# Maturing a Nanobody Against Small Nuclear Ribonucleoprotein G, One Substitution at a Time

The target is small nuclear ribonucleoprotein G, a eukaryotic protein.

Target sequence: MSKVQAPELKKFMDKKLSVTLNANRQVTGVLRGFDQFMNIVLDQTTDDREKTECGMVVIRGASIILMEALEA

Starting nanobody, numbered sequentially along the chain: QVQLQESGGGLVQPGGSLRLSCAASGSISSIINMGWYRQTPGNQRELVATINSAGSTRYADSLKGRFTISRENAENTVYLQMNSLKPEDTAIYYCKYIVFGRSERIGSYWGQGTQVTVSS

Modelled complex:
């Protein structure tokens, strides 16, 4: 897995990401959008605690500790 | 900020139909996605349907063919047509918008919910 930085987000549009959030929460989903504040839109999102698909969600940039591309 | 106004819920008999609508107002530069979710007591909010800015739709597998999501191109309004309703469709239905706001910042907004009750 590779770490993803803000300038690289355009390259990872429509690719699956693993996102580590505050409090060690892990979500995975397909990148569908982002802004300059690193807020991101994930589709087909699964949360490690809920184990179910959450649909399309917004992840606030301030909550993101780490992003990793699961597909190059 | 963005305000969502839902309407169209209510009581209906099995086999009946309802059309939900959700209009958005406020500081919206562009819309990324619109959708409907539903929730029963004691359960997580589950996906029903979404439609993106290009008109591409996605449905929960169990609802395919009975529900149709659509939108008005000239307005910030999303619809859910629900046909062949069953008692298990009883839930609070929420609309959700994901938008670029005034500063091109991504925001996510939920409606207050509208009750749908399917009962004889």
């Amino acid at each position: 897995m590779s770490k993803v930085q803000a300038p690289e987000l355009k390259k990872f549009m429509d690719k699956k990401l693993s996102v580590t959030l505050n409090a060690n929460r892990q979500v995975t989903g397909v990148l569908r959008g982002f802004d300059q504040f690193m807020n991101i839109v994930l589709d087909q999102t699964t949360d490690d605690r809920e184990k179910t698909e959450c649909g399309m969600v917004v992840i606030r940039g301030a909550s993101i500790i780490l992003m990793e591309a699961l597909e190059a | 900020q963005v305000q969502l106004q839902e309407s169209g819920g209510g009581l209906v008999q099995p086999g009946g139909s309802l059309r939900l609508s959700c209009a958005a107002s406020g500081s919206i530069s562009s819309i990324i996605n619109m959708g409907w979710y539903r929730q029963t007591p004691g359960n997580q909010r589950e996906l029903v349907a979404t439609i993106n800015s290009a008109g591409s739709t996605r449905y929960a597998d169990s609802l395919k063919g009975r529900f149709t999501i659509s939108r008005e191109n000239a307005e910030n309004t999303v619809y859910l047509q629900m046909n062949s309703l069953k008692p298990e469709d009883t839930a609070i239905y929420y609309c959700k918008y994901i938008v670029f706001g005034r500063s091109e910042r991504i925001g996510s907004y939920w409606g207050q919910g509208t009750q749908v009750t399917v009962s004889s």

Every structure and every effect on binding described here was computed from models, and none has been tested at the bench.

## I106W and S108Y

The first design placed two larger aromatic residues in CDR3 of the starting nanobody, through the substitutions I106W and S108Y. It ranked worse than the reference, so the starting nanobody stayed in place.

In the reference, I106 packed against the target's F34, D35, N39, V41 and V58, and its own backbone hydrogen-bonded to D35 and R60. S108 made a smaller contact with V58. With W106 and Y108, the model no longer settled on a reliable placement. One plausible reason is that two bulky rings were too large for surfaces that had held a medium-sized and a small side chain. The pair was tested together, so neither substitution can be blamed alone.

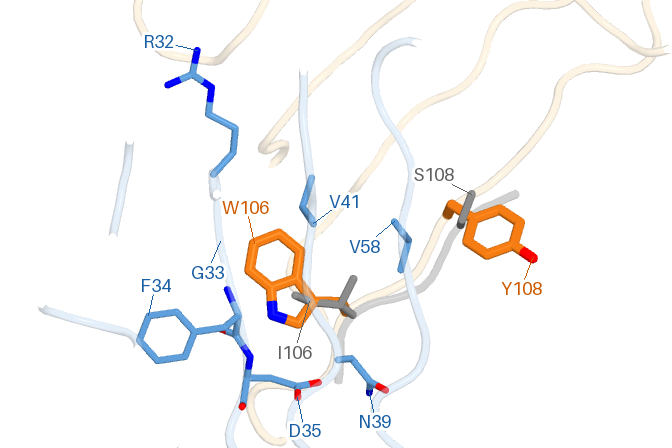
Close-up of I106W and S108Y, with the old side chains in gray, the new ones in orange and the target's residues, including F34, D35, V41 and V58, in blue. Dashes in these pictures mark polar contacts in a single prediction; the text follows the consensus of the predictions, so the two can differ.

## N52S and S108E

The next design paired N52S in CDR2 with S108E in CDR3. The calculation favored it by a wide margin, and both substitutions were carried forward into a new reference.

Neither N52 nor S52 held a steady contact with the target. S108 had packed on the target's V58, and E108 did the same with a longer, negatively charged side chain. Elsewhere, the framework residue Y37 lost its side-chain hydrogen bond to the backbone of the target's M56. The listed contacts therefore do not account for so large a predicted gain. E108 may have helped through its added reach or charge, but the two substitutions were not separated here.

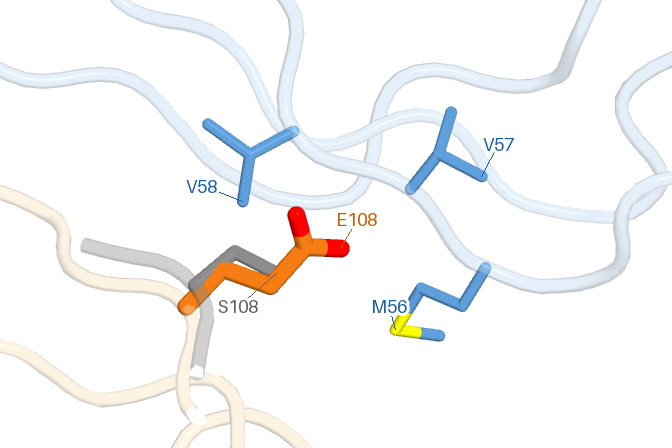
Close-up of S108E near the target's M56, V57 and V58.

## R58K and E108V

This design combined R58K in CDR2 with E108V in CDR3. It fell far behind the reference in silico, and both positions kept their earlier residues.

R58 had formed a salt bridge with the target's D43 and E53 while packing on Q44. K58 carries the same positive charge, yet it only grazed Q44 and G55 of the target, and the salt bridge was gone. V108 still packed on V58, but without the negative charge of E108. I98 also lost its contact with V57. Either the missing salt bridge or the missing charge at 108 could have contributed, and this pair cannot say which mattered more.

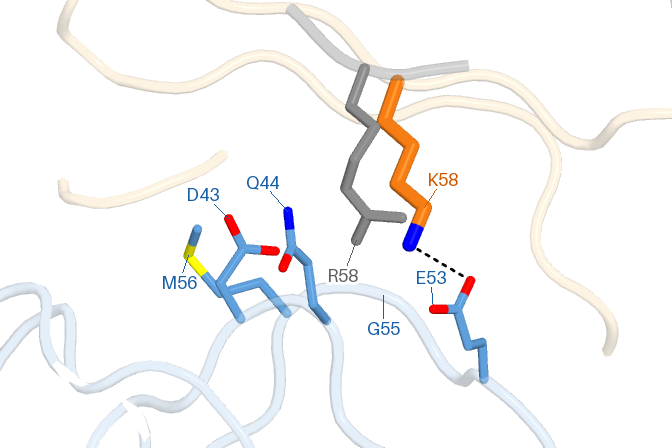
Close-up of R58K near the target's D43, Q44, E53, G55 and M56.

## I106D

Here a single CDR3 substitution, I106D, replaced a nonpolar side chain with a short, charged one. It was predicted to diminish binding severely, and I106 was retained.

I106 sat among the target's F34, D35, N39, V41 and V58, with backbone hydrogen bonds to D35 and R60. The model found no dependable placement once D106 was introduced. A likely reason is that a negative charge suits neither the nonpolar residues there nor the neighboring acidic D35. Because nothing else changed, the predicted loss belongs to this substitution.

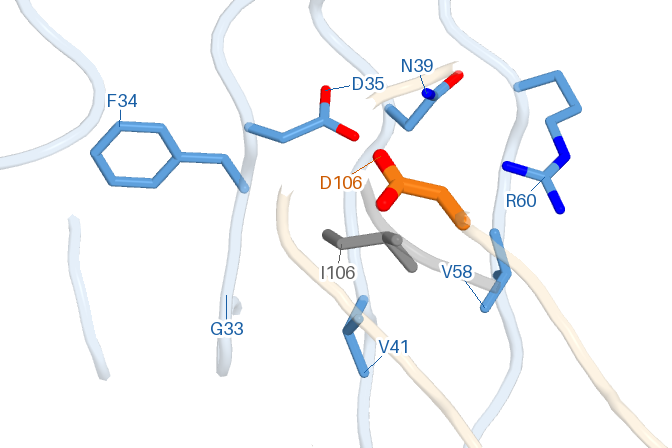
Close-up of I106D laid onto the earlier design's pose, with the target's F34, D35, N39, V41, V58 and R60 among the residues drawn.

## I98M

I98M, also in CDR3, exchanged one nonpolar side chain for another. The calculation disfavored it strongly, leaving the reference unchanged.

I98 packed against four target residues: V41, M56, V57 and V58. M98 is similarly nonpolar, but it is unbranched and more flexible, and the modeled complex lost its well-defined arrangement. The result suggests that being nonpolar is not enough at this position and that the shape of the side chain matters too.

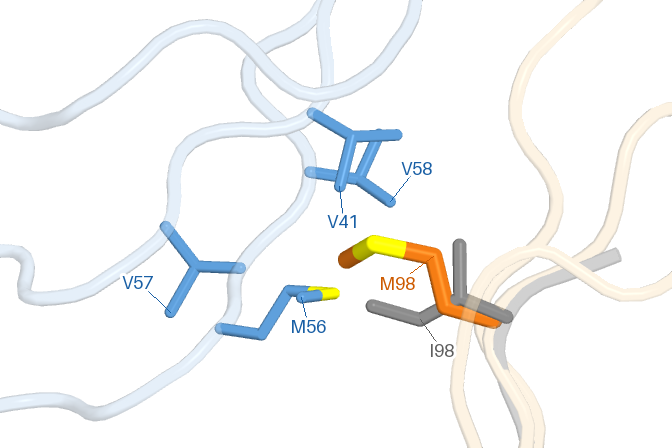
Close-up of I98M laid onto the earlier design's pose beside the target's V41, M56, V57 and V58.

## G107V and E108Y

Two neighboring CDR3 residues changed in this design, through G107V and E108Y. It underperformed the reference by a large margin in silico, and neither substitution was kept.

G107 had made only slight contact with the target's R60, whereas E108 packed on V58. With V107 and Y108, no trustworthy interface emerged. V107 added bulk where there had been no side chain, and Y108 removed a negative charge while adding a ring. Either change could have been disruptive, and the design does not separate them.

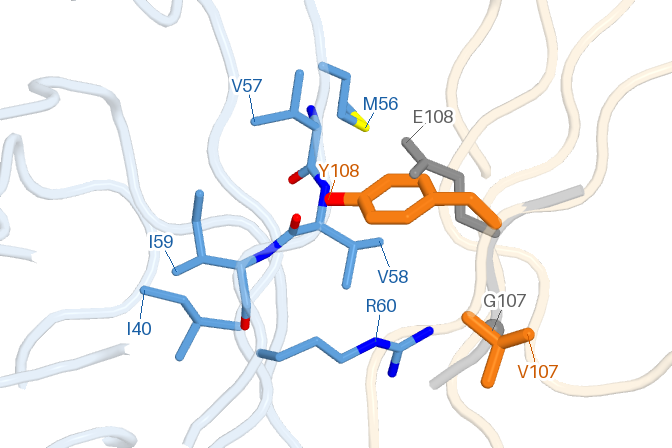
Close-up of G107V and E108Y laid onto the earlier design's pose, near the target's V58 and R60.

## F100P

The single substitution F100P altered the middle of CDR3. It ranked far worse than the reference, and F100 remained.

F100 had only a light touch on the target's F34 and D35, so the contacts alone would not suggest so large a predicted penalty. With P100, the model could not place the binder with confidence. Proline lacks an aromatic ring and restricts the backbone, so the loop itself may have been disturbed. That is an inference, since the model offers no clear pose to examine.

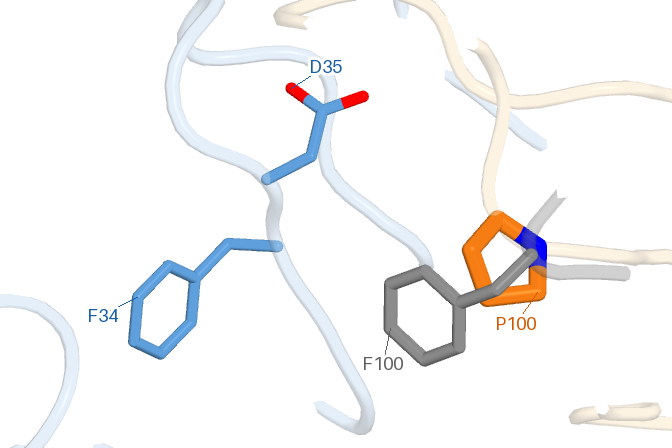
Close-up of F100P laid onto the earlier design's pose near the target's F34 and D35.

## K96W

K96W replaced a charged CDR3 side chain with a large aromatic one. The calculation scored it about level with the reference, and K96 was kept.

The K96 side chain had hydrogen-bonded to the backbone of the target's M56. W96 packed on M56 instead, while I98 lost its contact with V57. One interaction thus replaced another at the same target residue, which may explain why the predicted balance hardly moved. The target's M56 appears able to accept either a polar or an aromatic partner from this position.

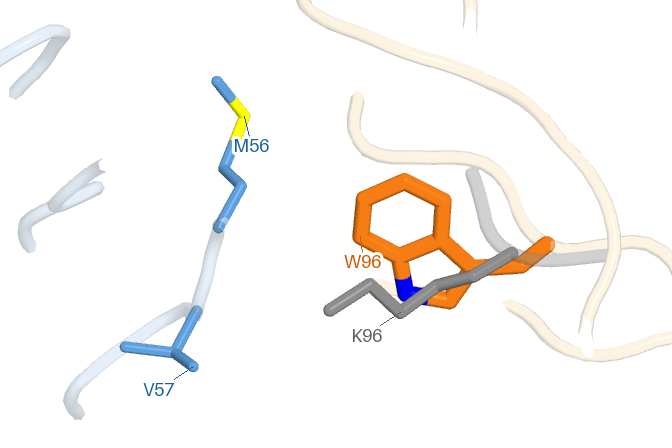
Close-up of K96W near the target's M56 and V57.

## E104Q and R105S

This design removed two charges from CDR3 through E104Q and R105S. It ranked worse than the reference, though the drop was not among the largest, and both original residues stayed.

E104 had lightly touched the target's D35, and Q104 lightly touched D35 and Q36. R105 packed on F37 but lay close to R60, which has the same charge. S105 also packed on F37 and removed that unfavorable pairing, yet the design still lost ground. The smaller serine may have covered less of F37, but the contacts do not settle the matter, and the pair leaves the responsibility shared.

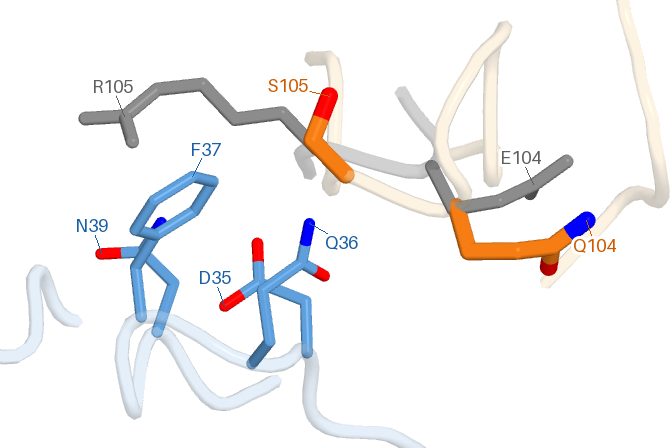
Close-up of E104Q and R105S near the target's D35, Q36, F37 and N39.

## I98L and E108M

Two CDR3 substitutions, I98L and E108M, were combined next. Their design was strongly disfavored by the calculation, so I98 and E108 remained in the reference.

I98 had spanned the target's V41, M56, V57 and V58, while E108 packed on V58. Neither L98 nor M108 appeared in a confident modeled interface. L98 has the same size as isoleucine but branches at a different point, and M108 is nonpolar where E108 was charged. Either difference might have hurt, but their effects cannot be divided.

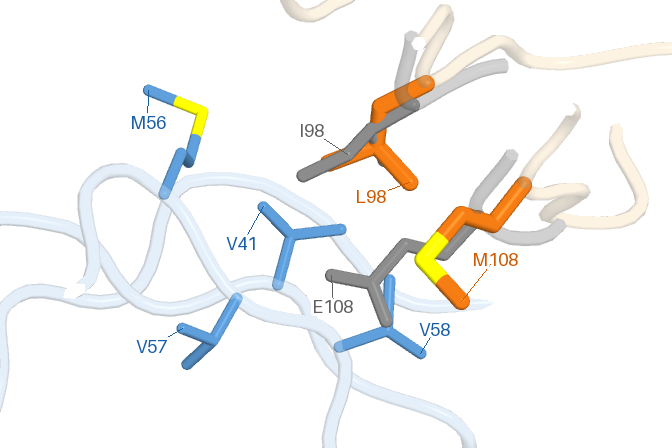
Close-up of I98L and E108M near the target's V41, M56, V57 and V58.

## R58M and F100Y

This design joined R58M in CDR2 to F100Y in CDR3. It outperformed the reference in silico, and both substitutions were carried forward.

R58 gave up its salt bridge with the target's D43 and E53, but M58 still packed on Q44. Y100 gained a side-chain hydrogen bond to the backbone of F34, which F100 had only grazed. Other changes accompanied these: I32 packed on the target's R32, N33 hydrogen-bonded to D43, and Y37 regained its bond to the backbone of M56. R105 was no longer close to R60, while I106 lost its backbone bond to that residue. The new polar contact at Y100 is a reasonable partial explanation, but the pair shares the credit.

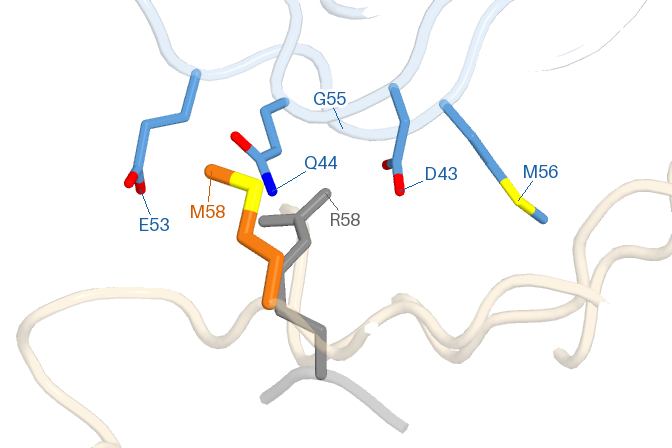
Close-up of R58M near the target's D43, Q44, E53, G55 and M56.

## E108Q

E108Q tested a close neutral relative of E108 in CDR3. It was predicted to diminish binding greatly, and E108 stayed.

E108 packed on the target's V58, but no confident interface remained with Q108. The two side chains are nearly the same size, so the comparison points toward the negative charge as the feature that mattered. The contacts show no charged partner for E108, however, so how that charge helps is left unexplained.

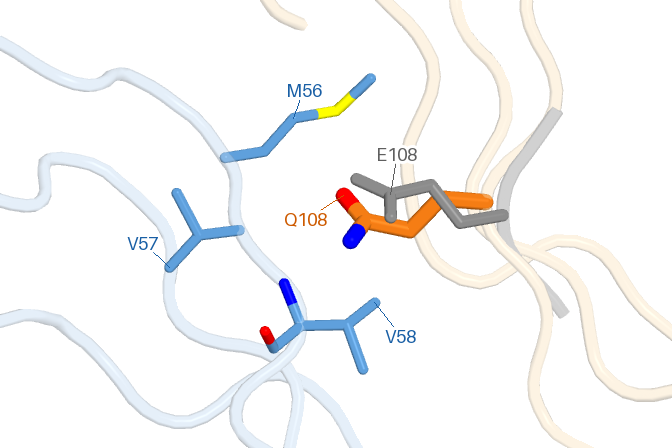
Close-up of E108Q laid onto the earlier design's pose near the target's M56, V57 and V58.

## G35N and Y97F

G35N in CDR1 was paired with Y97F in CDR3. The design ranked far below the reference, and neither substitution was adopted.

G35 and Y97 each had only marginal contact with the target's M56. Once they became N35 and F97, the model lost a dependable pose. N35 added a polar side chain where there had been none, and F97 lacked tyrosine's hydroxyl group. Either could have unsettled the binder, but such slight starting contacts do not explain the size of the predicted loss.

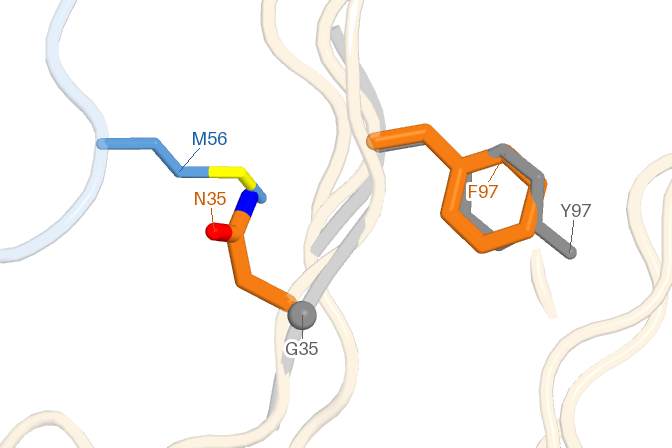
Close-up of G35N and Y97F laid onto the earlier design's pose near the target's M56.

## I98V and E104V

This design brought together I98V and E104V, both in CDR3. It was disfavored by a large margin, and the reference kept I98 and E104.

I98 packed on the target's V41, M56, V57 and V58, while E104 only brushed D35. No reliable arrangement was found for V98 and V104. V98 keeps a branched, nonpolar character but is smaller than isoleucine, so it may have filled the site less completely. V104 also removed a charge, which prevents a clean verdict on either substitution.

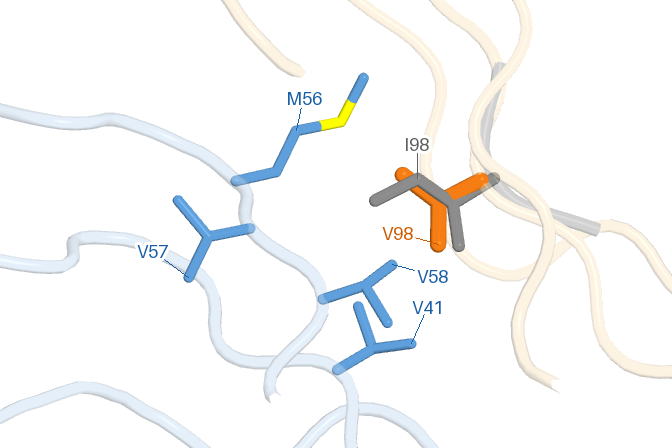
Close-up of I98V laid onto the earlier design's pose beside the target's V41, M56, V57 and V58.

## I106V

I106V made a small reduction in a CDR3 side chain. Even so, it ranked far worse than the reference, and I106 was retained.

In the reference, I106 packed on the target's F34, D35, N39, I40, V41 and V58, with a backbone hydrogen bond to D35. V106 preserved the nonpolar character but not the full size, and the model no longer gave a confident pose. With no second substitution involved, this suggests that the site depends on the larger side chain.

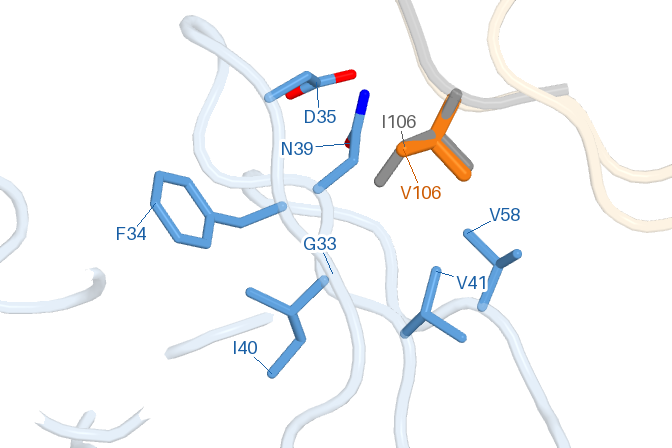
Close-up of I106V near the target's F34, D35, N39, I40, V41 and V58.

## T57S

T57S removed one methyl group from a CDR2 side chain. The calculation disfavored it strongly, and T57 remained.

T57 had made only a faint contact with the target's Q44, and S57 came without a trustworthy pose. Serine keeps the hydroxyl group, so the missing methyl is the chemical difference. The contacts do not explain why so small a change carried such a large predicted cost.

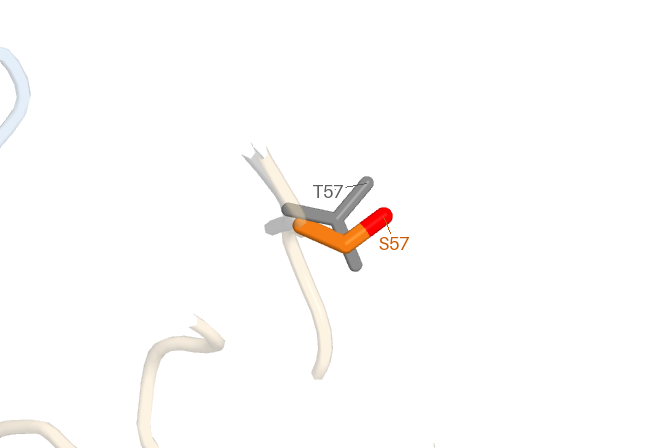
Close-up of T57S laid onto the earlier design's pose, with no target residue near enough to be drawn.

## N33V

N33V exchanged a polar CDR1 side chain for a nonpolar one. It ranked better than the reference and was carried forward.

N33 had hydrogen-bonded to the target's D43 and packed on M56. V33 gave up the bond but kept the packing. Y37 additionally packed on M56, and S56 of the binder formed a hydrogen bond to Q44. A nonpolar side chain probably suits M56 better, and here that appears to have outweighed the lost polar contact. As the only substitution, N33V accounts for the predicted gain.

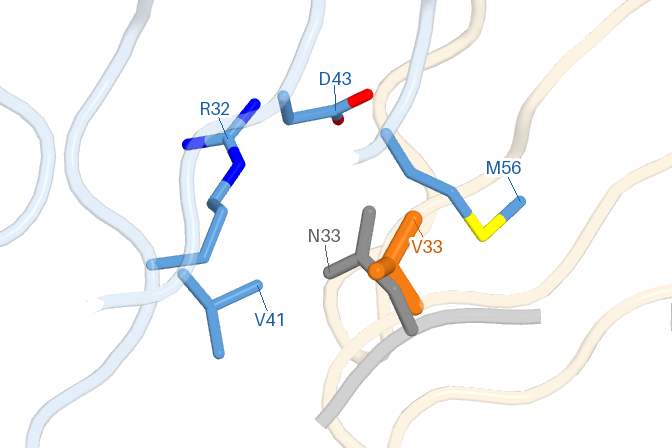
Close-up of N33V near the target's R32, V41, D43 and M56.

## The final design

The last reference was the best design overall. It carried N33V, N52S, R58M, F100Y and S108E, and it ranked far better in silico than the starting nanobody, with a confidently modeled interface.

Final nanobody: QVQLQESGGGLVQPGGSLRLSCAASGSISSIIVMGWYRQTPGNQRELVATISSAGSTMYADSLKGRFTISRENAENTVYLQMNSLKPEDTAIYYCKYIVYGRSERIGEYWGQGTQVTVSS

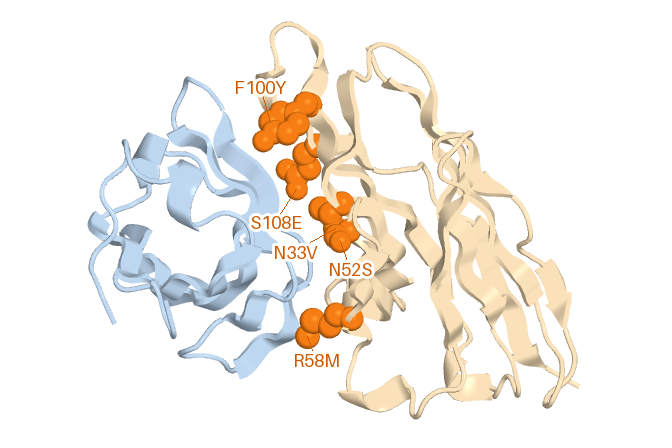
The whole final complex, with the target in pale blue, the binder in pale orange and the side chains that differ from the start as orange spheres.

## What this target wants from a binder

The predictions favored a nonpolar core in CDR3. I106 covered the target's F34, I40, V41 and V58, and I98 covered V41, M56, V57 and V58. At 106, isoleucine outranked aspartate and valine in single tests, and tryptophan in a paired one. At 98, methionine failed alone, while leucine and valine failed only in pairs. Both positions seemed to need isoleucine's size and shape, not just a nonpolar residue.

Position 108 favored glutamate. Glutamine's poor showing pointed to the charge, and paired designs with valine, tyrosine or methionine also lost, although their partners may have contributed. The benefit of N52S was never isolated.

Around the target's M56, V33 was favored over asparagine, and position 96 tolerated lysine or tryptophan about equally. At position 100, an aromatic residue was the safer choice: proline did badly, while tyrosine reached the backbone of F34 in a successful pair. M58 belonged to that same pair, so the salt bridge it replaced was evidently not indispensable, but its own value remains uncertain.

The predictions advise against adding charge at 106, trimming either central isoleucine, or neutralizing E108. They also urge caution at quieter positions. T57S cost a great deal despite faint contact, and changes at G35, Y97, E104, R105 and G107 appeared only in losing pairs, which leaves their separate effects open.